# Designing a minibinder for a Ruegeria CHAP domain-containing protein

The target is a CHAP domain-containing protein from Ruegeria.

Target sequence: MALQEVSKKRARGQRVWCVPYARDLSGIEIRGNAKDWWGRAQQVFERGKEPVVGAVMSFRATRGMPLGHVAVVSDILTNREVIVNHANWHRNKVSLKMGVKDVSKNNDWTLVRVESQPGRYGNPYPVNGFIYPAVDE

Starting binder sequence: SILEEMIEIAKILREATGDKSLKKLLKQLISFIKRVKKKEGLSPEERAEYINLIGRNLDELGDLVAEDIEKRKKKNQ

Folding the sequences together gives this model.
């Protein structure tokens, strides 16, 4: 039996996950769980504290979100507000044009709230920062 | 309650995997679910946010445990 092919079909077609979605959308080719992206990016991609359109927002792993999360910045609205596209923030769904607000004291994007309904923001979540796509050489 | 069911699912997953990293993550999530269970005064929206967060993380950890079990079965064959 082609167990590898069965595994590919399960991963490919069974659920949406934030990592494969972010990888496909941003072109940032990092593997592993979302929580691993921040560390793995250090040697391959630029990282920073400021959002850029096309960058991956890297959420820190927490007890309630033990695998972290990644989202792709699609728009920058203000110094504290961006729009992201991501998957599996709402369970097993792709979410487009979702607001994210920086609620950190120093405007350094270390703590954010994600839009749960239009104009309504949810709980705060810690963020590592942003992983920037490679520039064409 | 749904939170009690989620705790039981997480415990089953933790016992099923031999991967120490997955066991640690599941232990952390169980602790988190217990904290959420103790919270009082949650609005329906806040409660739904916690249930969604826990559920999507159980889904992902469940898939990782299933992958671990399959890898171990192949090594024993």
């Amino acid at each position: 039996m082609a167990l590898q092919e069965v595994s590919k079909k399960r991963a490919r077609g069974q659920r949406v996950w934030c990592v494969p979605y972010a990888r496909d959308l941003s072109g940032i080719e990092i593997r592993g769980n979302a929580k691993d992206w921040w560390g793995r990016a250090q040697q391959v991609f630029e990282r920073g504290k400021e959002p850029v359109v096309g960058a991956v927002m890297s959420f820190r792993a927490t007890r309630g979100m033990p695998l972290g999360h990644v989202a792709v910045v699609s728009d920058i609205l203000t110094n504290r507000e961006v729009i992201v596209n991501h998957a599996n923030w709402h369970r097993n769904k792709v979410s487009l044009k979702m607001g994210v607000k920086d609620v950190s004291k120093n405007n350094d994007w270390t703590l954010v709230r994600v839009e749960s309904q239009p104009g309504r923001y949810g709980n705060p979540y810690p963020v590592n920062g942003f992983i920037y796509p490679a520039v064409d050489e | 309650s749904i939170l009690e069911e989620m705790i039981e699912i997480a415990k089953i997953l933790r016992e099923a995997t031999g991967d120490k990293s997955l066991k640690k993550l599941l232990k952390q999530l169980i602790s988190f679910i217990k904290r959420v269970k103790k919270k009082e005064g949650l609005s329906p929206e806040e409660r739904a946010e916690y249930i969604n967060l826990i559920g999507r993380n159980l889904d992902e950890l469940g898939d990782l445990v299933a992958e671990d079990i399959e890898k171990r079965k192949k090594k024993n064959q």

All structures and binding effects here are model predictions, so experiments might show something different.

## Trial 1

What happens with F32->M and L53->K in the binder, where F32 rests on target R63 and G64, and L53 on target G64, M65 and Y125?

Predicted binding is greatly reduced, with no reliable bound arrangement. One possible cause is the charge that lysine brings to a largely nonpolar patch. The starting design remains the parent sequence.

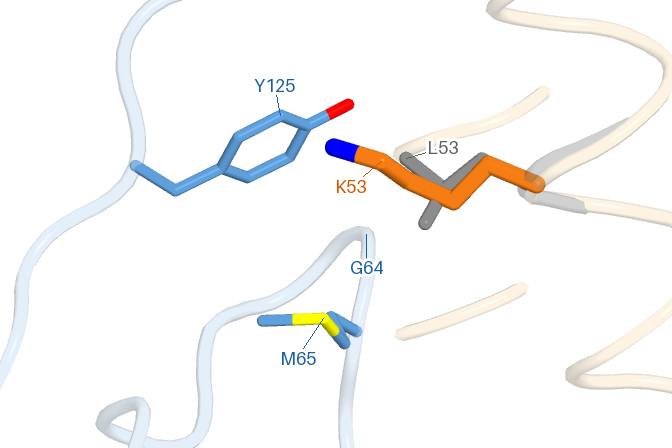
Binder L53->K overlaid on the parent's pose, with the old side chain gray, the new one orange and target G64, M65 and Y125 blue. Here and below, any dashes link polar atoms that lie close in one sampled model; the description keeps to bonds found in a majority of the models.

## Trial 2

Binder E49 hydrogen-bonds to target Y125 and the N123 backbone, and binder R56 to the target backbone at N88 and W89. What do E49->D and R56->Y do?

The pair is predicted to be very damaging, leaving the binder's placement uncertain. Aspartate may be too short to reach glutamate's partners, and the tyrosine ring may fit poorly.

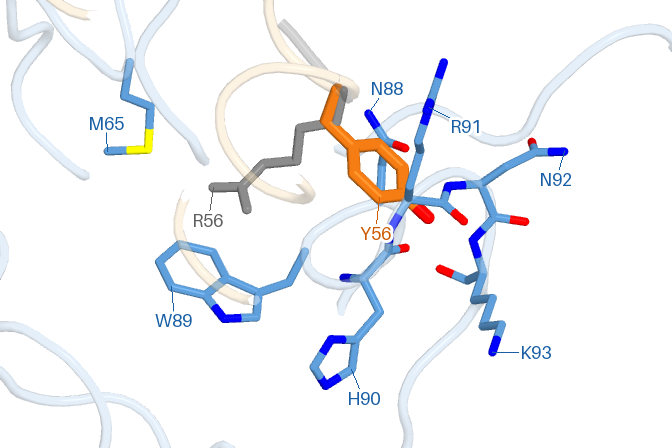
Binder R56->Y overlaid on the parent's pose, near target N88, W89 and R91.

## Trial 3

How does the binder respond to F32->W, beside target R63 and G64, together with E45->P, beside target R120?

The modelled interaction gets much weaker, and no dependable pose emerges. Tryptophan could crowd its neighbors, or proline could disturb the binder's third helix.

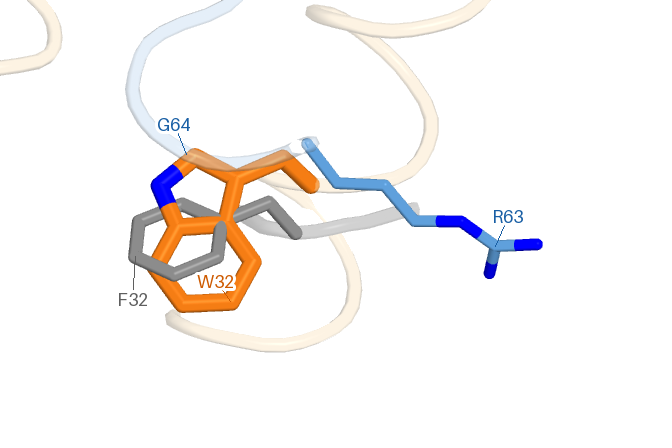
Binder F32->W with target R63 and G64.

## Trial 4

Binder Y50 only grazes target N123, while binder R56 lies along target N88, W89 and R91. What follows from Y50->N and R56->V?

Predicted binding is improved, and both replacements enter the parent sequence. N50 hydrogen-bonds to target N123, and binder E49 gains a bond to target S116. V56 gives up arginine's backbone bonds but still meets target N88 and R91. The new bonds may help, as may removing a positive charge beside R91.

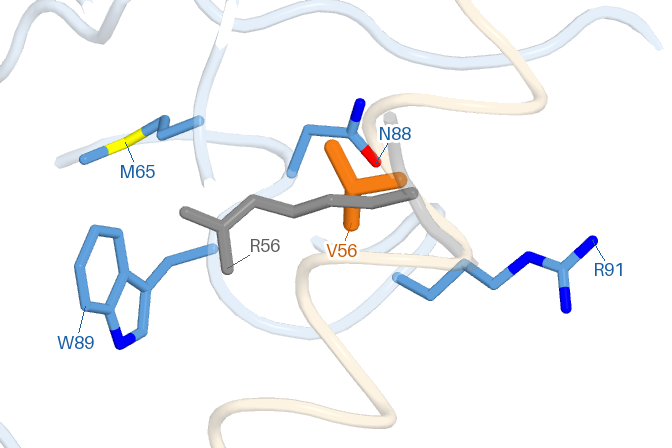
Binder R56->V with target M65, N88, W89 and R91.

## Trial 5

What is the effect of S31->M, E49->F, N57->F and D59->S? Binder S31 hydrogen-bonds to target R63, E49 to target S116, N123 and Y125, and N57 to the target's L67 backbone, while D59 forms a salt bridge with target R91.

The set is predicted to destabilize the complex severely, and the binder cannot be placed reliably. Stripping away so much polar pairing is a plausible cause.

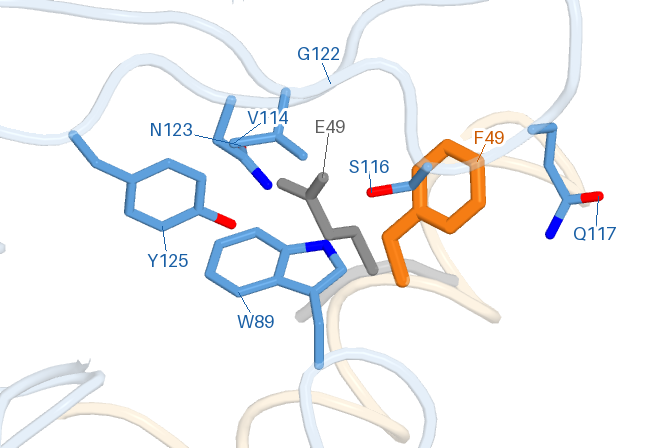
Binder E49->F overlaid on the parent's pose, near target S116, N123 and Y125.

## Trial 6

Binder L25 touches target P66, and binder Q28 touches target R63. How do L25->A and Q28->L fare?

They are expected to reduce affinity. Both new residues keep those partners, but binder E49 loses a hydrogen bond to target N123. The local contacts offer no clear explanation.

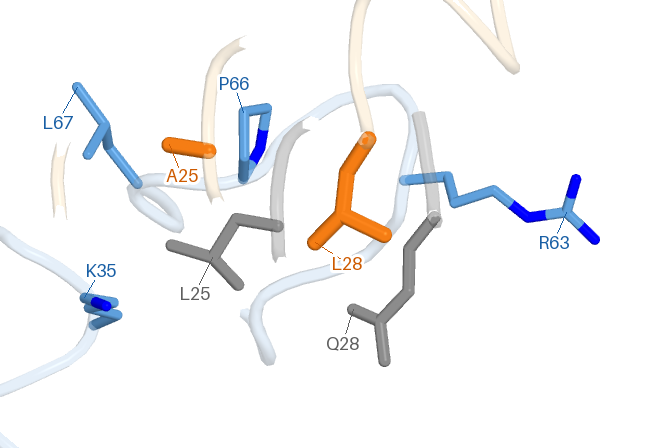
Binder L25->A and Q28->L with target K35, R63, P66 and L67.

## Trial 7

What if the binder takes L25->I, at its contact with target P66, and V56->Y, at its contact with target N88 and R91?

Predicted binding is sharply reduced. I25 still meets P66, and Y56 reaches target W17 and N88 and hydrogen-bonds to target H69. However, binder N52 loses its bond to the target's W89 backbone, and binder Q28 and L29 lose contacts too. The ring may gain its partners by displacing the binder.

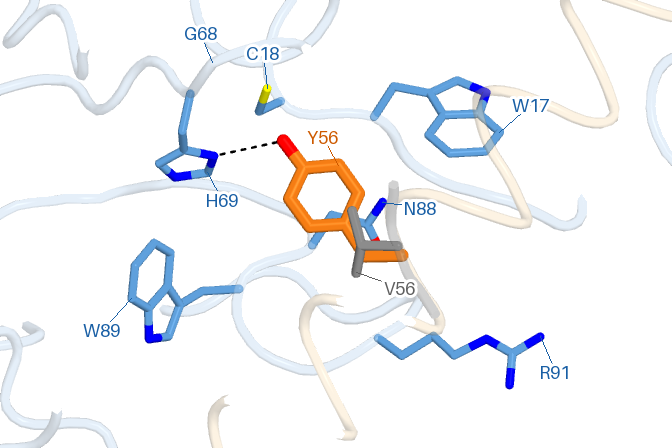
Binder V56->Y with target W17, H69, N88 and R91.

## Trial 8

Binder E46 pairs with target R113 and contacts N123, while binder N57 sits against target M65 and P66 and bonds to the L67 backbone. What comes of E46->D and N57->L?

This combination is predicted to be highly damaging, with no trustworthy pose. Leucine is about the size of asparagine, but its side chain cannot hydrogen-bond, which may matter beside exposed backbone. The shorter acid could also contribute.

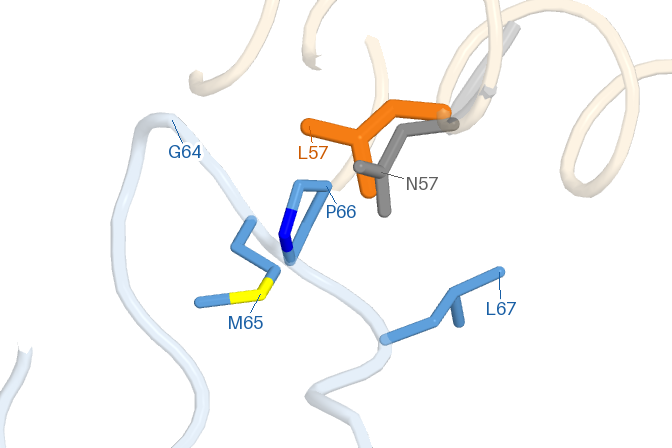
Binder N57->L overlaid on the parent's pose, near target G64, M65, P66 and L67.

## Trial 9

How do E8->K, E46->I, E60->Q and G62->D affect the binder? E8 and G62 have no lasting partners, E46 contacts target R113 and N123, and E60 hydrogen-bonds to target W17 and N88 and touches L67.

Together they are predicted to stabilize the complex, and all four join the parent sequence. I46 lies against target G122 and N123, Q60 stays on target W17 and L67 without the hydrogen bonds, and K8 remains free. D62 forms salt bridges with target R12 and R15, a possible source of the gain, though its effect is not isolated.

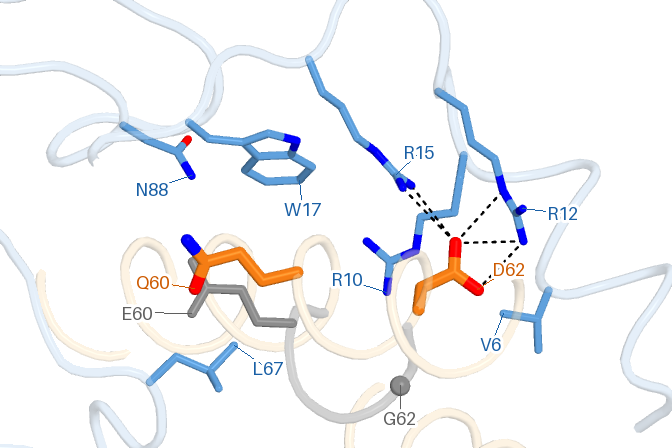
Binder E60->Q and G62->D with target R12, R15, W17 and L67.

## Trial 10

Binder I12 touches target V6, L25 touches target P66, and both E49 and N50 hydrogen-bond to target N123. What results from I12->W, L25->R, E49->V and N50->D?

Expected affinity falls steeply, and the bound geometry is unresolved. Valine cannot maintain glutamate's hydrogen bonds, although any of the other replacements may share the blame.

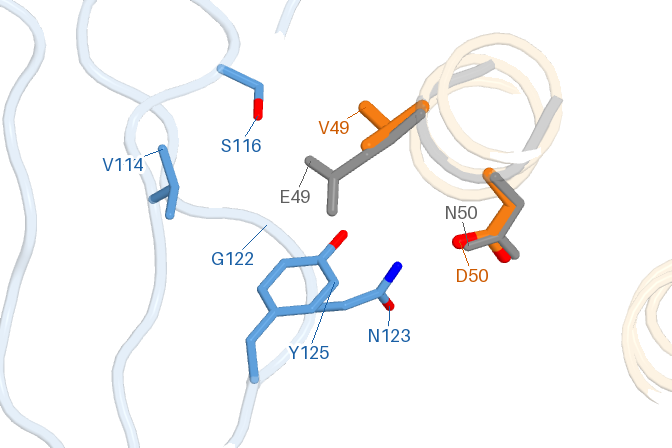
Binder E49->V and N50->D overlaid on the parent's pose, near target S116, N123 and Y125.

## Trial 11

What about E5->N, E49->Q, N52->R and L61->Y? Binder E5 has no regular partner, E49 bonds to target S116, N123 and Y125, N52 bonds to the target backbone at W89 and R91, and L61 touches target L67.

The modelled interaction becomes far weaker, without a credible pose. Arginine at binder position 52 might be repelled by target R91, and glutamine might accept hydrogen bonds less well than glutamate.

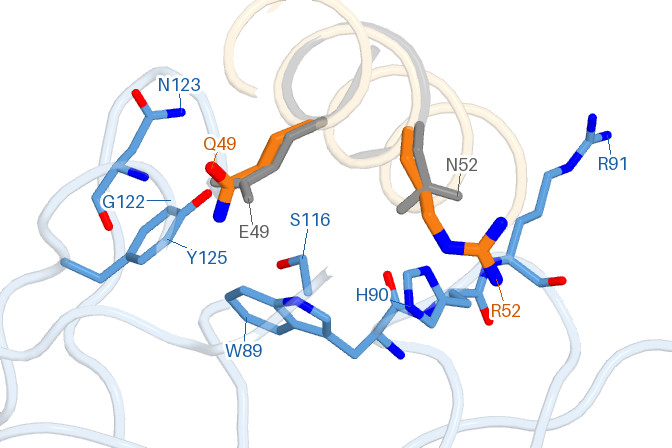
Binder E49->Q and N52->R overlaid on the parent's pose, near target W89, R91, N123 and Y125.

## Trial 12

Binder L25 rests on target P66, and binder G55 hardly reaches target R91. What do L25->A and G55->A bring?

The pair is predicted to be advantageous and is carried into the parent sequence. A25 retains P66, A55 settles against R91, and binder I9 and L53 pick up target L3 and G64, respectively. Alanine at 55 may fill a small gap and steady the helix. L25->A also appears in the unfavorable trial 6, so its own contribution is unclear.

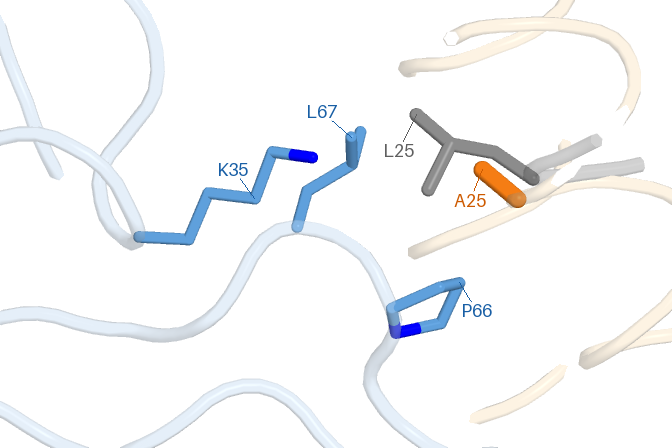
Binder L25->A with target K35, P66 and L67.

## Trial 13

What changes with L13->N and D59->S? Binder L13 makes no consistent target contact, whereas D59 touches target W17 and forms salt bridges with R15 and R91.

Predicted binding is reduced. S59 hydrogen-bonds to target R91, but a neutral serine probably suits these arginines less well than an acid. N13 could also affect the binder's fold.

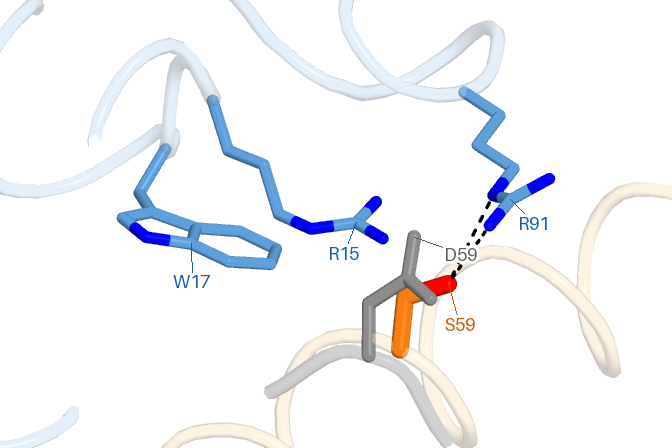
Binder D59->S with target R15, W17 and R91.

## Trial 14

Binder E45 and D62 skim target R120 and S7, respectively, E49 bonds to target N123 and Y125, and A55 meets target R91. Where do E45->Y, E49->V, A55->G and D62->L lead?

They are expected to reduce affinity greatly. Y45 gains contacts with target Q117 and R120, but V49 and G55 scarcely reach the target and L62 has no steady partner. The new contacts apparently cannot offset the losses, which include the E49 hydrogen bonds.

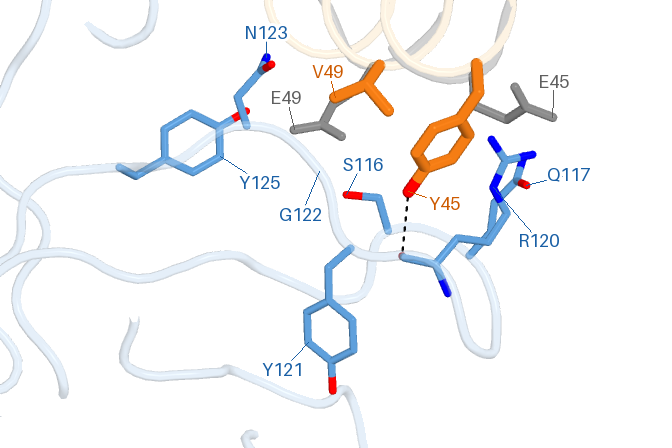
Binder E49->V and E45->Y with target Q117, R120, N123 and Y125.

## Trial 15

How do Q28->Y and N57->L play out, given that binder Q28 touches target R63, and N57 touches target P66 and bonds to the G64 backbone?

Strong destabilization is predicted, and no pose is convincing. N57->L now accompanies a large loss in two different pairings, suggesting that the asparagine's bond to the target backbone matters.

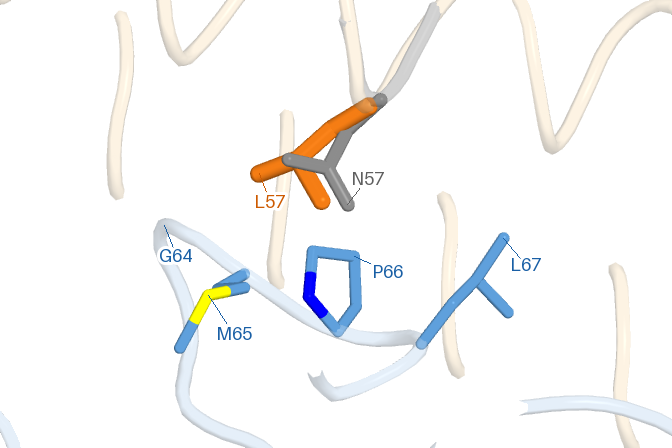
Binder N57->L overlaid on the parent's pose, near target G64, M65, P66 and L67.

## Trial 16

Binder I33 has no persistent target partner, and I46 lies on target G122 and N123. What do I33->A and I46->E do?

Both are predicted to be tolerated, with binding about the same, and the parent sequence is kept. E46 only brushes target N123, so isoleucine's packing there seems dispensable.

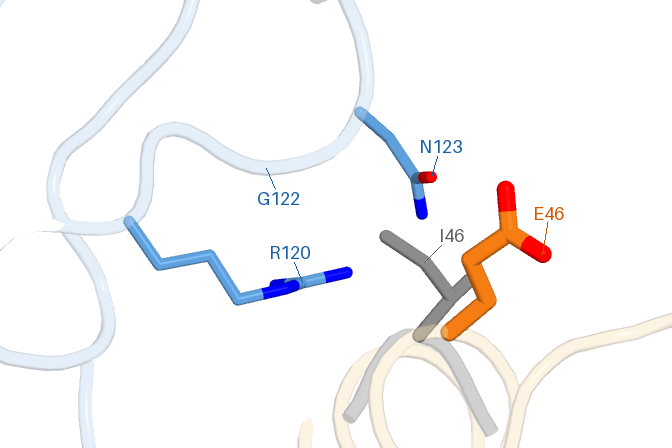
Binder I46->E with target R120, G122 and N123.

## Trial 17

What follows N57->M and D59->A, where binder N57 bonds to the target's G64 backbone and D59 pairs with target R15 and R91?

The modelled interaction weakens drastically, leaving the pose in doubt. Neither new side chain can form hydrogen bonds or salt bridges, which likely explains the loss.

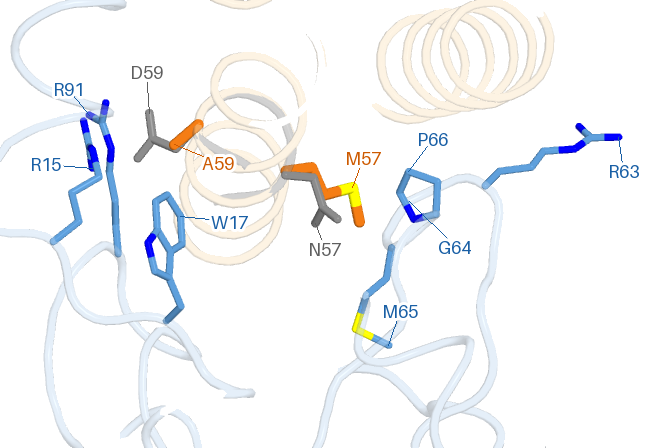
Binder D59->A and N57->M overlaid on the parent's pose, near target R15, G64, P66 and R91.

## Trial 18

Binder E49 bonds to target N123 and Y125, and D63 leans on target W17. How do E49->N and D63->W compare?

They are predicted to be damaging. W63 covers target R15 and W17, but N49 makes only glancing contact with target S116 and G122, and binder I46 loses its packing. Asparagine is probably too short to stand in for glutamate.

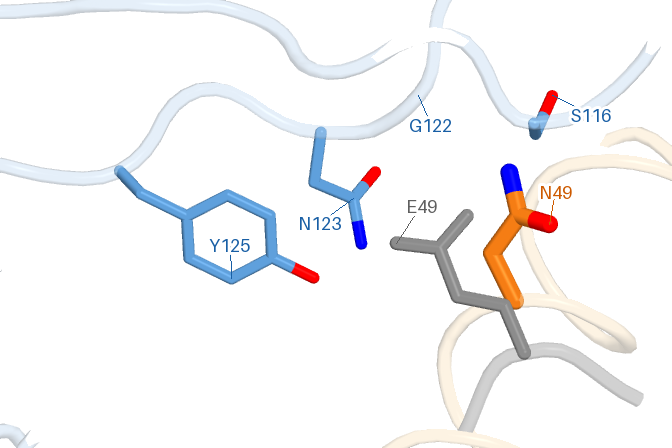
Binder E49->N with target S116, G122, N123 and Y125.

## Trial 19

What happens with E5->W, I12->E, L13->Y and Q28->D? Of these binder residues, only Q28 consistently touches the target, at R63.

Predicted binding is essentially unchanged, and the parent sequence stays. D28 still meets R63, and binder D62 regains salt bridges with target R12 and R15 without evident net benefit. The other replaced positions remain off the interface, which may explain their tolerance.

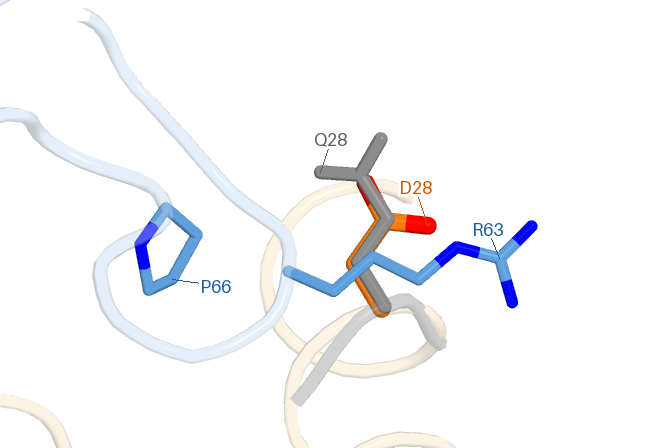
Binder Q28->D with target R63 and P66.

## The best design and what the target favors

The best design comes from trial 12 and is predicted to bind far better than the start, with a confidently modelled interface. It carries E8->K, L25->A, E46->I, Y50->N, G55->A, R56->V, E60->Q and G62->D.

Final sequence: SILEEMIKIAKILREATGDKSLKKALKQLISFIKRVKKKEGLSPEIRAENINLIAVNLDQLDDLVAEDIEKRKKKNQ

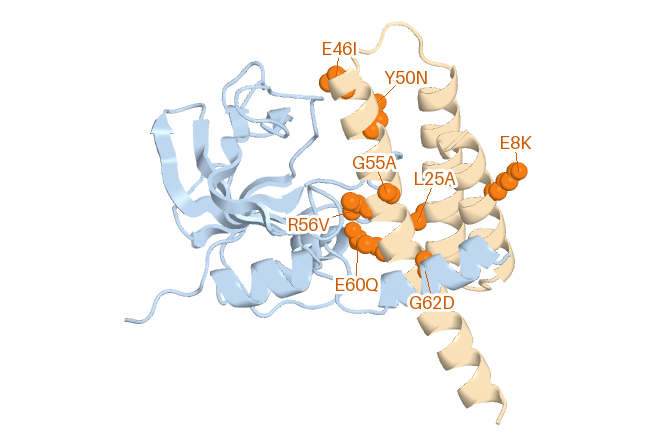
The final complex, with the target pale blue, the binder pale orange and side chains that differ from the start as orange spheres.

Because every trial combines replacements, preferences at single positions are inferences. The predictions favor polar anchors on the binder's third helix: glutamate at 49 for target N123 and Y125, asparagine at 57 for the target backbone near G64, and aspartate at 59 for target R15 and R91. Asparagines at 50 and 52 add bonds to target N123 and to the W89 and R91 backbone, respectively.

Around these anchors, the predictions favor compact nonpolar residues at binder positions 55 and 56, beside target R91. Binder L29, F32, L53, L61 and L64 cover the target loop from G64 to L67, while binder Q60 and D63 meet target W17. Binder positions 5, 12, 13, 28, 33 and 46 accept some variation.

The predictions disfavor shortening or neutralizing binder E49, making 57 hydrophobic, removing the acid at 59, and placing tyrosine at 56 or a positive charge at 52 or 53. Extra contacts from a large aromatic residue bring no predicted gain in the designs that also lose established hydrogen bonds.